# Antibody Fv mutants against a PH domain-containing protein

The target is a PH domain-containing protein from Bacteria candidate phyla: MDVIKRTTGPETTNGSQWEVQLSVAPPPEWLEFFKQSGEASASATSPRPQRVVFDRASVVFKSDEDHVEQWIEAIDKWIASAEARYVMSLDEASRKRSLRLDDEARQRSRIQQLNDRFKNL

The starting Fv, with heavy and light chains each numbered sequentially: VH: QVQLVQSGAEVKKPGASVKVSCKASGYTSKYNSIHWVRQAPGQGLEWVGWIVMGKDLIFYAQKFRGRVTMTRDTSISTAYMELSRLRSDDTAVYYCARQVLLDGQMALLYWGRGTLVTVSS VL: QAVLTQPPSVSGAPGQRVTISCTGSSSNIGGFNGVHWYQQLPGTAPKLLIYGNNKRPSGVPDRFSGSKSGTSASLAITGLQAEDEADYYCQSSDSLGNTLVFGGGTQLTVL

In silico complex, binder last:
């Protein structure tokens, strides 16, 4: 499974709205983790993940030229965080399924033991 | 159920490299997240880094960047940590631990027994 | 780099309550990720004791509890028992959850 990452530098047509591309369009759960990545004590002028707009693989933010680098650094960190959390959510689902299958196997074994115990009545 | 089985103790000379393995069992998941944590004799826990088994997603502690390489073989559910240019202060027990998602929190729930790496002249 | 500060040692008599502090910063404990605690008995691997500030995994007695306030976390152990004699580590992550940081550890002695 390929990593979702930024594949372009920032581009603009107006000097105030900037766009970058991701390697693939993120799934909805990934987007929720991205929005949860913000710092609790960030200043009012700091980049915030809630102000990023996604359209498929396109990522859009608003910034003056002096803060674009700060935004890109933050976006890259939020992407990495969303990737980590999304992967962990897939692992949790796999772990839960494995535990359920093991429990079902133990129950079948117990039932077989009960049937064997009484088969000659 | 979930077990992390680590490779055996190693004795190395300064300047050499060591590669420690960590095999996961109990359930199959392409998304296992394996952390490496070391503990020098009489000292505390020190985080080295982490790798996701089924993705090209790796994080290293700043202290070890340039000397540590984490790899995996997903076909045998095994993660590896290689540390190069060993020094005497790299003598430690190296633990692998599996990160899981518990109520939205990423915690190190399953731990290997540790691999002692001794670096002596 | 960032290091969580714990007292090097604490002690208590059987039946007493002890607390272990864990102090960090707004970039780790003060963030949205929870603080976790690990118990390490002599000669063994660490074991998850508390996760998400105050939650216990299955099998951990309710005399262990945790809390977080601001940039500090605390582990409390009530009804202290001899088997609680161990090293205790707090653990947080950077604000994004991508890298981990441990406390220096606290050696608990039961007198």
């Amino acid at each position: 499974m390929d990593v979702i990452k930024r594949t372009t530098g920032p581009e603009t047509t107006n000097g105030s709205q900037w766009e970058v591309q991701l390697s693939v369009a993120p799934p909805p759960e990934w987007l929720e983790f991205f929005k949860q990545s913000g710092e609790a004590s960030a200043s009012a002028t700091s980049p915030r993940p809630q102000r990023v707009v996604f359209d498929r693989a396109s990522v859009v933010f608003k910034s003056d030229e002096d803060h674009v680098e700060q935004w890109i650094e933050a976006i890259d960190k939020w992407i990495a965080s969303a990737e980590a959390r999304y992967v962990m959510s897939l692992d949790e689902a796999s772990r839960k399924r494995s535990l359920r299958l093991d429990d079902e196997a133990r129950q079948r074994s117990r039932i077989q033991q009960l049937n064997d115990r009484f088969k000659n009545l | 159920q979930v077990q992390l089985v680590q490779s055996g103790a190693e004795v190395k000379k300064p300047g050499a490299s060591v590669k420690v393995s960590c095999k996961a069992s109990g359930y199959t998941s392409k998304y296992n997240s394996i952390h490496w944590v070391r503990q020098a004799p009489g000292q505390g826990l020190e985080w080295v880094g982490w790798i996701v088994m089924g993705k090209d997603l790796i994080f290293y502690a700043q202290k070890f960047r340039g000397r540590v390489t984490m790899t995996r073989d997903t076909s045998i559910s095994t993660a590896y940590m290689e540390l190069s240019r060993l020094r005497s202060d790299d003598t430690a027990v190296y633990y692998c631990a599996r990160q899981v998602l518990l109520d939205g929190q990423m915690a190190l729930l399953y731990w290997g027994r540790g691999t002692l790496v001794t670096v002596s002249s | 780099q960032a290091v969580l500060t714990q007292p090097p040692s604490v002690s208590g008599a059987p039946g007493q309550r002890v607390t272990i502090s864990c102090t960090g910063s707004s970039s780790n404990i003060g963030g949205f990720n929870g603080v976790h605690w690990y118990q390490q008995l002599p000669g063994t691997a660490p074991k998850l004791l508390i996760y998400g500030n105050n939650k216990r995994p299955s099998g951990v007695p309710d005399r262990f509890s945790g809390s977080k306030s601001g940039t500090s976390a605390s582990l409390a152990i009530t009804g202290l028992q001899a088997e609680d004699e161990a090293d205790y580590y707090c653990q947080s992550s950077d604000s994004l959850g991508n890298t981990l940081v441990f406390g220096g550890g606290t050696q608990l002695t039961v007198l």

Every structure and binding effect here is a computer prediction rather than a measurement.

## Light F32R and light S95N

Q: If light F32R and S95N are made together, does predicted binding suffer?

A: No, it improves. In CDR-L1, Phe32 rests against the target's Gln36 and Arg85. Arginine gives up Arg85 but hydrogen-bonds to the target backbone at Gln36 and Gly38, which a phenyl ring cannot do. In CDR-L3, Asn95 keeps serine's hydrogen bond to target Glu39. The backbone bonds may explain the gain, but neither replacement is tested alone. Both enter the incumbent, the best design so far.

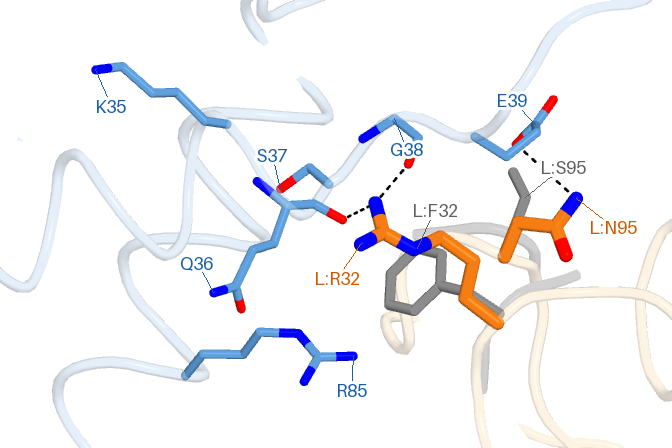
Light F32R and S95N near target Gln36, Gly38, Glu39 and Arg85, with old side chains gray, new ones orange and target residues blue. Only one of the repeated predictions is pictured each time, with dashes for its possible hydrogen bonds; the text goes by what most predictions agree on, which may be fewer bonds.

## Heavy L57I

Q: Would one expect the heavy L57I mutant to bind less well than the incumbent?

A: Yes, weaker binding is expected. Leu57 in CDR-H2 lies against target Ala80, Glu83 and Ala84. Isoleucine branches closer to the backbone and may fit this helical surface poorly, but the mutant cannot be placed reliably on the target, so that is a guess. Leucine stays.

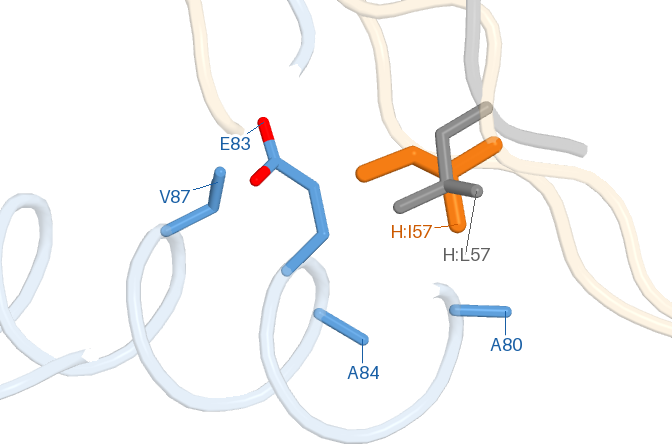
Heavy L57I beside target Ala80, Glu83, Ala84 and Val87.

## Heavy L101Y

Q: Does heavy L101Y raise predicted binding?

A: It doesn't; it lowers it. Leu101 in CDR-H3 meets target Met88, Ser89 and Glu92. Tyrosine keeps these and reaches target Phe33, while heavy Leu57 loses target Ala80. The contacts don't clearly explain the drop, though the larger ring may nudge the Fv out of position. The incumbent keeps leucine.

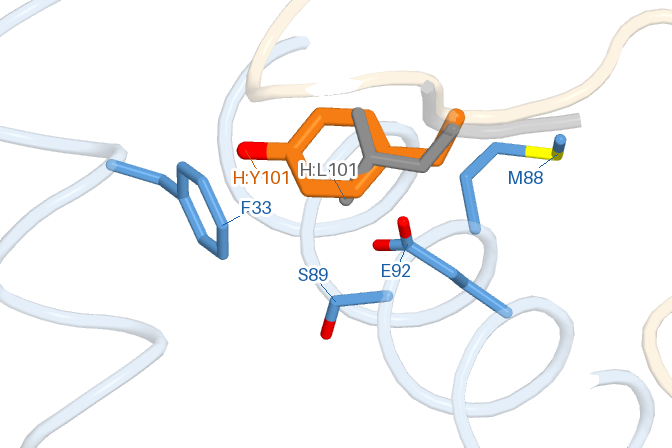
Heavy L101Y with target Phe33, Met88, Ser89 and Glu92.

## Heavy N32M

Q: Should heavy N32M go into the affinity-maturation round?

A: Yes, it seems to boost modelled binding. Asparagine and methionine alike only graze target Asp91 from this CDR-H1 position, so the effect is probably indirect. Nearby, heavy Tyr27 leaves target Arg95 to lean on Leu99 and hydrogen-bond to Asp102, while heavy Tyr31 loses target Val87. Methionine may settle the loop in a more useful position. This mutant becomes the incumbent.

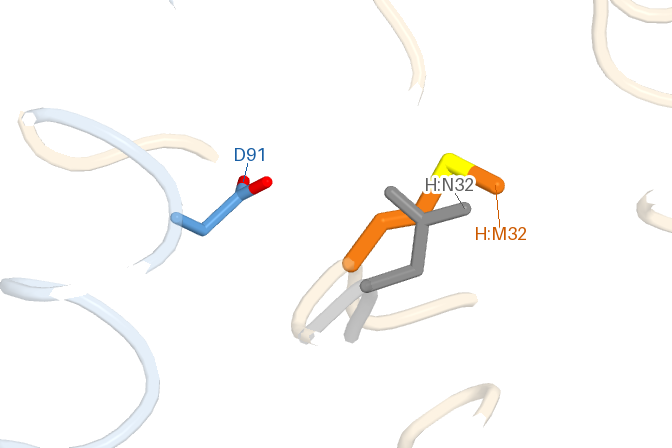
Heavy N32M near target Asp91.

## Light N98E

Q: Does light N98E improve predicted binding to the target?

A: No, it makes it worse. Asn98 in CDR-L3 sits against target Ser81, whereas glutamate only skims Lys77, Ala80 and Ser81. Light Asn33 also loses its hydrogen bond to target Arg85. Glutamate forms no salt bridge with target Lys77, and may be too long or too charged for this spot. It is left out.

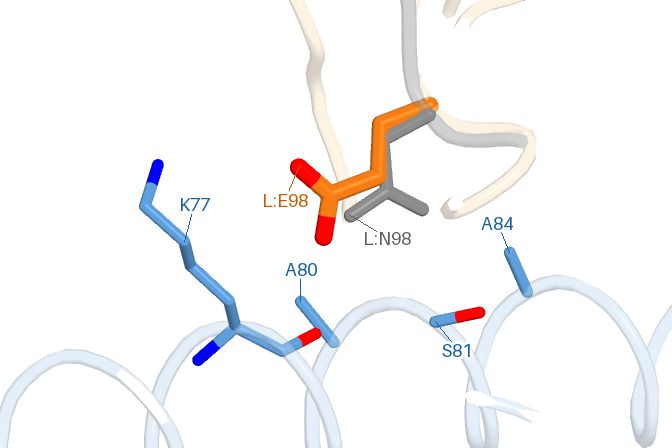
Light N98E beside target Lys77, Ala80, Ser81 and Ala84.

## Heavy M32H

Q: How does heavy M32H rate: helps, hurts, or neutral?

A: It hurts computed binding. Histidine, like methionine, hardly meets target Asp91. Heavy Tyr27, however, returns to target Arg95 and loses Leu99 and the Asp102 hydrogen bond. That resembles its placement with asparagine at heavy position 32, supporting the idea that methionine acts through the loop. Methionine stays.

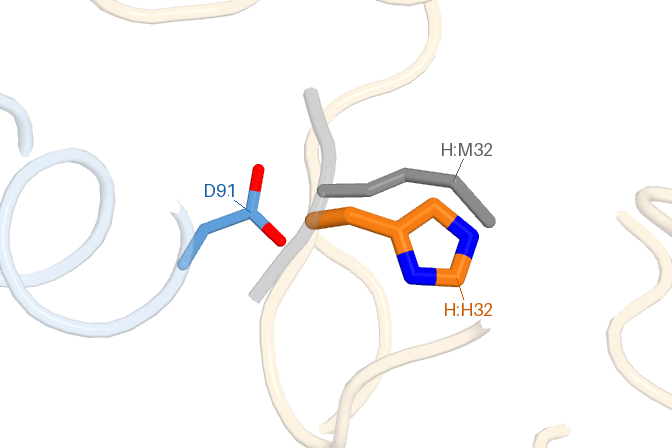
Heavy M32H near target Asp91.

## Heavy Y31P

Q: If heavy Y31P is made, does predicted binding suffer?

A: Yes, severely. Tyr31 in CDR-H1 covers target Met1, Leu90 and Asp91. Proline removes the broad aromatic surface and restricts the loop's backbone, and either could matter. The mutant yields no trustworthy bound structure to tell these apart. The incumbent keeps tyrosine.

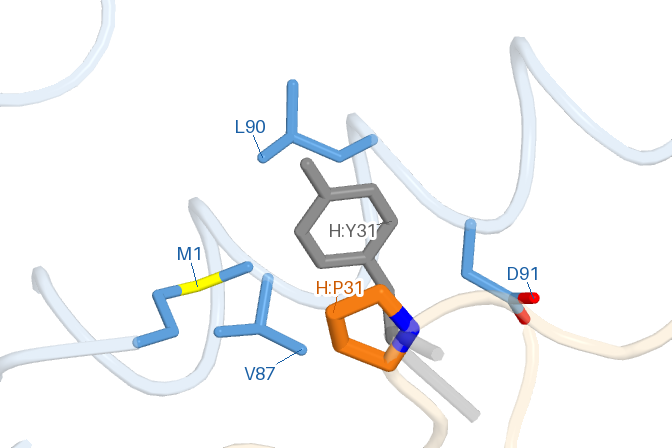
Heavy Y31P with target Met1, Val87, Leu90 and Asp91.

## Heavy K55E

Q: Would one expect the heavy K55E mutant to bind less well than the incumbent?

A: No, comparable binding is expected. Lys55 in CDR-H2 touches target Met1, Val3 and Val87 and forms a salt bridge with Glu83. Glutamate touches only target Val3 and Glu83, bringing like charges together. That this is tolerated suggests the bridge is worth little, although heavy Tyr31 regaining target Val87 may offset some loss. Lysine stays.

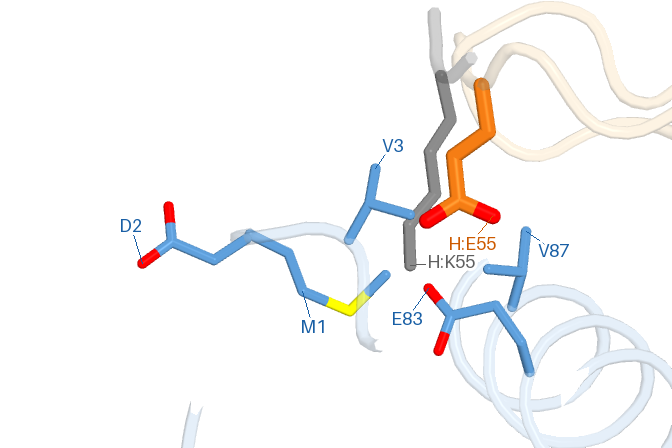
Heavy K55E among target Met1, Val3, Glu83 and Val87.

## Heavy K55V

Q: Does heavy K55V raise modelled binding?

A: It doesn't; the prediction is flat. Short, uncharged valine loses the salt bridge and retains only target Val3, while heavy Tyr31 again picks up target Val87. Positive, negative and nonpolar side chains fare alike here, so charge appears unimportant. The incumbent is unchanged.

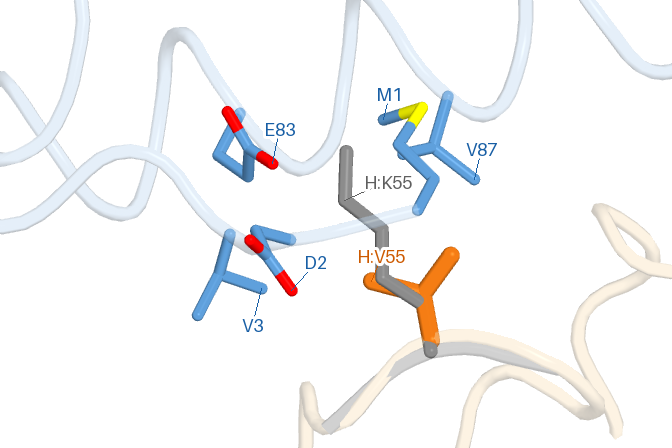
Heavy K55V among target Met1, Val3, Glu83 and Val87.

## Heavy W50L

Q: Should heavy W50L go into the affinity-maturation round?

A: No, it seems to undermine predicted binding. Trp50 in CDR-H2 presses on target Ala84, while leucine makes no lasting contact with the target. Alanine projects very little from a helix, so reaching it probably takes a large side chain. Heavy Tyr27 also slips from target Leu99 and Asp102 toward Ser94 and Arg95. Tryptophan is retained.

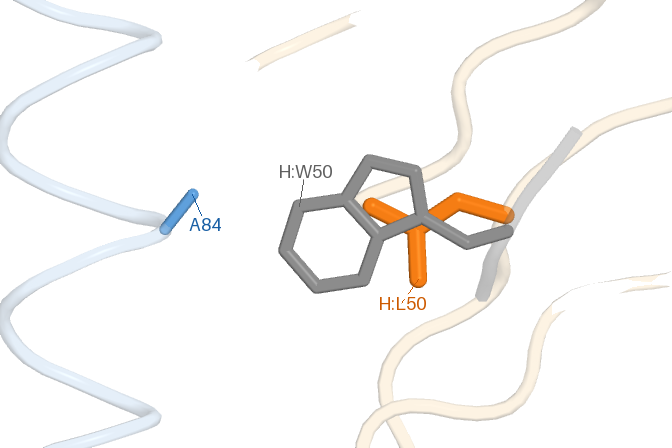
Heavy W50L opposite target Ala84.

## Light N98S

Q: Does light N98S improve computed binding?

A: No, it's roughly neutral. The smaller serine gives up asparagine's contact with target Ser81 and finds no stable substitute. That contact therefore looks dispensable, and losing it is unlikely to explain glutamate's earlier penalty. The incumbent stands.

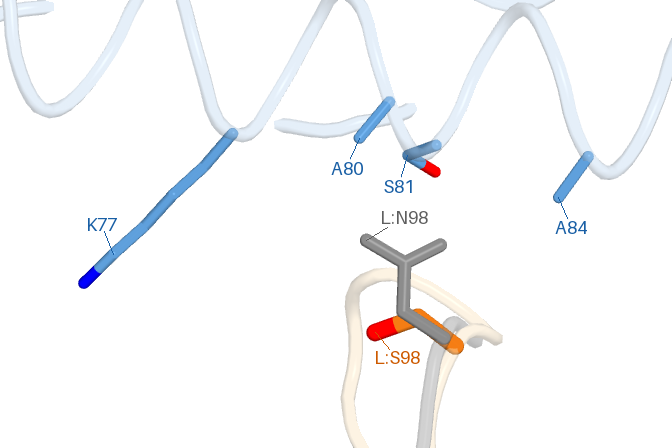
Light N98S beside target Lys77, Ala80, Ser81 and Ala84.

## Light N98T

Q: How does light N98T rate: helps, hurts, or neutral?

A: It helps predicted binding. Where asparagine rests on target Ser81, threonine only brushes Ala80, Ser81 and Ala84. Its neighbours, light Asn95 and Leu96, gain backbone hydrogen bonds to target Arg85. Threonine's extra methyl group may shape CDR-L3 in a way serine cannot. Although heavy Lys55 loses target Val87 and heavy Leu57 loses target Ala84, this mutant becomes the incumbent.

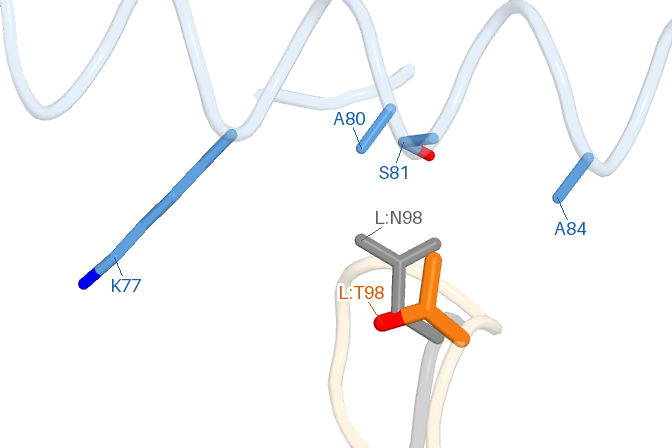
Light N98T beside target Lys77, Ala80, Ser81 and Ala84.

## Light N33Y

Q: If light N33Y is made, does modelled binding suffer?

A: No, it holds steady. Asn33 in CDR-L1 hydrogen-bonds to target Arg85, and tyrosine lies against that arginine instead. The backbone bonds to it from light Asn95 and Leu96 disappear. Aromatic rings pair well with arginine, which may balance the loss. Asparagine stays.

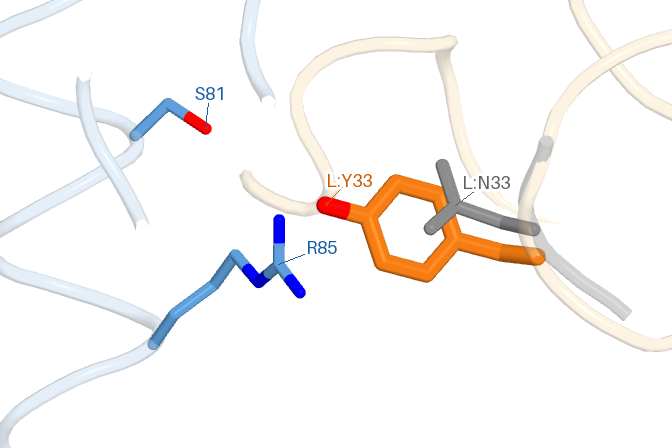
Light N33Y with target Ser81 and Arg85.

## Heavy Y31L and light N95E

Q: Would one expect a mutant with heavy Y31L and light N95E to bind less well than the incumbent?

A: Yes, weaker binding is expected. Heavy Leu31 keeps tyrosine's contacts with target Val87, Leu90 and Asp91 but misses Met1. Light Glu95 loses the hydrogen bonds to target Glu39 and Arg85 and touches Ala40 instead, perhaps repelled by Glu39. Either replacement could be responsible, and neither is kept.

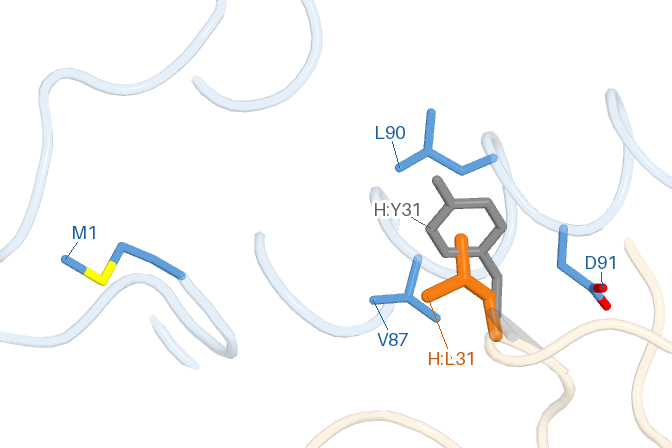
Heavy Y31L with target Met1, Val87, Leu90 and Asp91.

## The final design and what the target wants

The best design carries light F32R, S95N and N98T with heavy N32M, and is predicted to bind far better than the start, with a confidently modelled interface.

Its sequence: VH: QVQLVQSGAEVKKPGASVKVSCKASGYTSKYMSIHWVRQAPGQGLEWVGWIVMGKDLIFYAQKFRGRVTMTRDTSISTAYMELSRLRSDDTAVYYCARQVLLDGQMALLYWGRGTLVTVSS VL: QAVLTQPPSVSGAPGQRVTISCTGSSSNIGGRNGVHWYQQLPGTAPKLLIYGNNKRPSGVPDRFSGSKSGTSASLAITGLQAEDEADYYCQSSDNLGTTLVFGGGTQLTVL

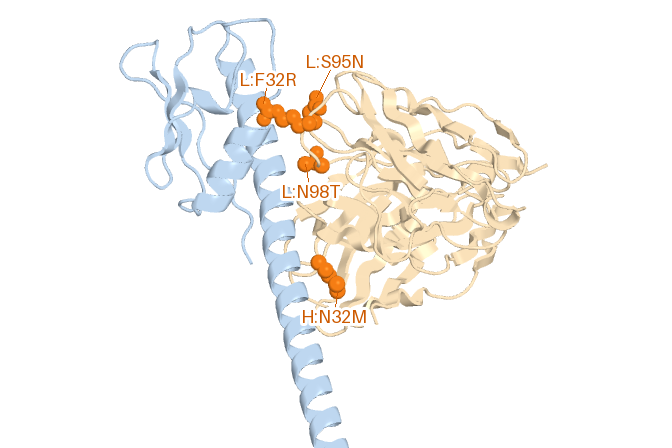
The whole final complex, with the target pale blue, the binder pale orange and side chains that differ from the start as orange spheres.

The predictions favor a largely aromatic and nonpolar heavy-chain surface against the target's helical face: Trp50 on target Ala84, Leu57 on target Glu83, Leu101 on target Met88 and Glu92, and Tyr31 across target Met1, Val87, Leu90 and Asp91. Heavy Ser29 and Arg98 give target Asp91 polar partners, though neither is varied here. Methionine is preferred at heavy position 32, apparently because it helps heavy Tyr27 reach target Leu99 and Asp102.

On the light chain, they favor hydrogen bonding: Arg32 to the backbone of target Gln36, together with Asn95 to target Glu39. Small, branched threonine suits light position 98, probably by presenting the loop's backbone to target Arg85. Heavy position 55 tolerates lysine, glutamate or valine, and light position 33 accepts asparagine or tyrosine.

The predictions argue most strongly against proline at heavy position 31. They also disfavor heavy W50L, L57I, L101Y and M32H, glutamate at light position 98, and heavy Y31L combined with light N95E.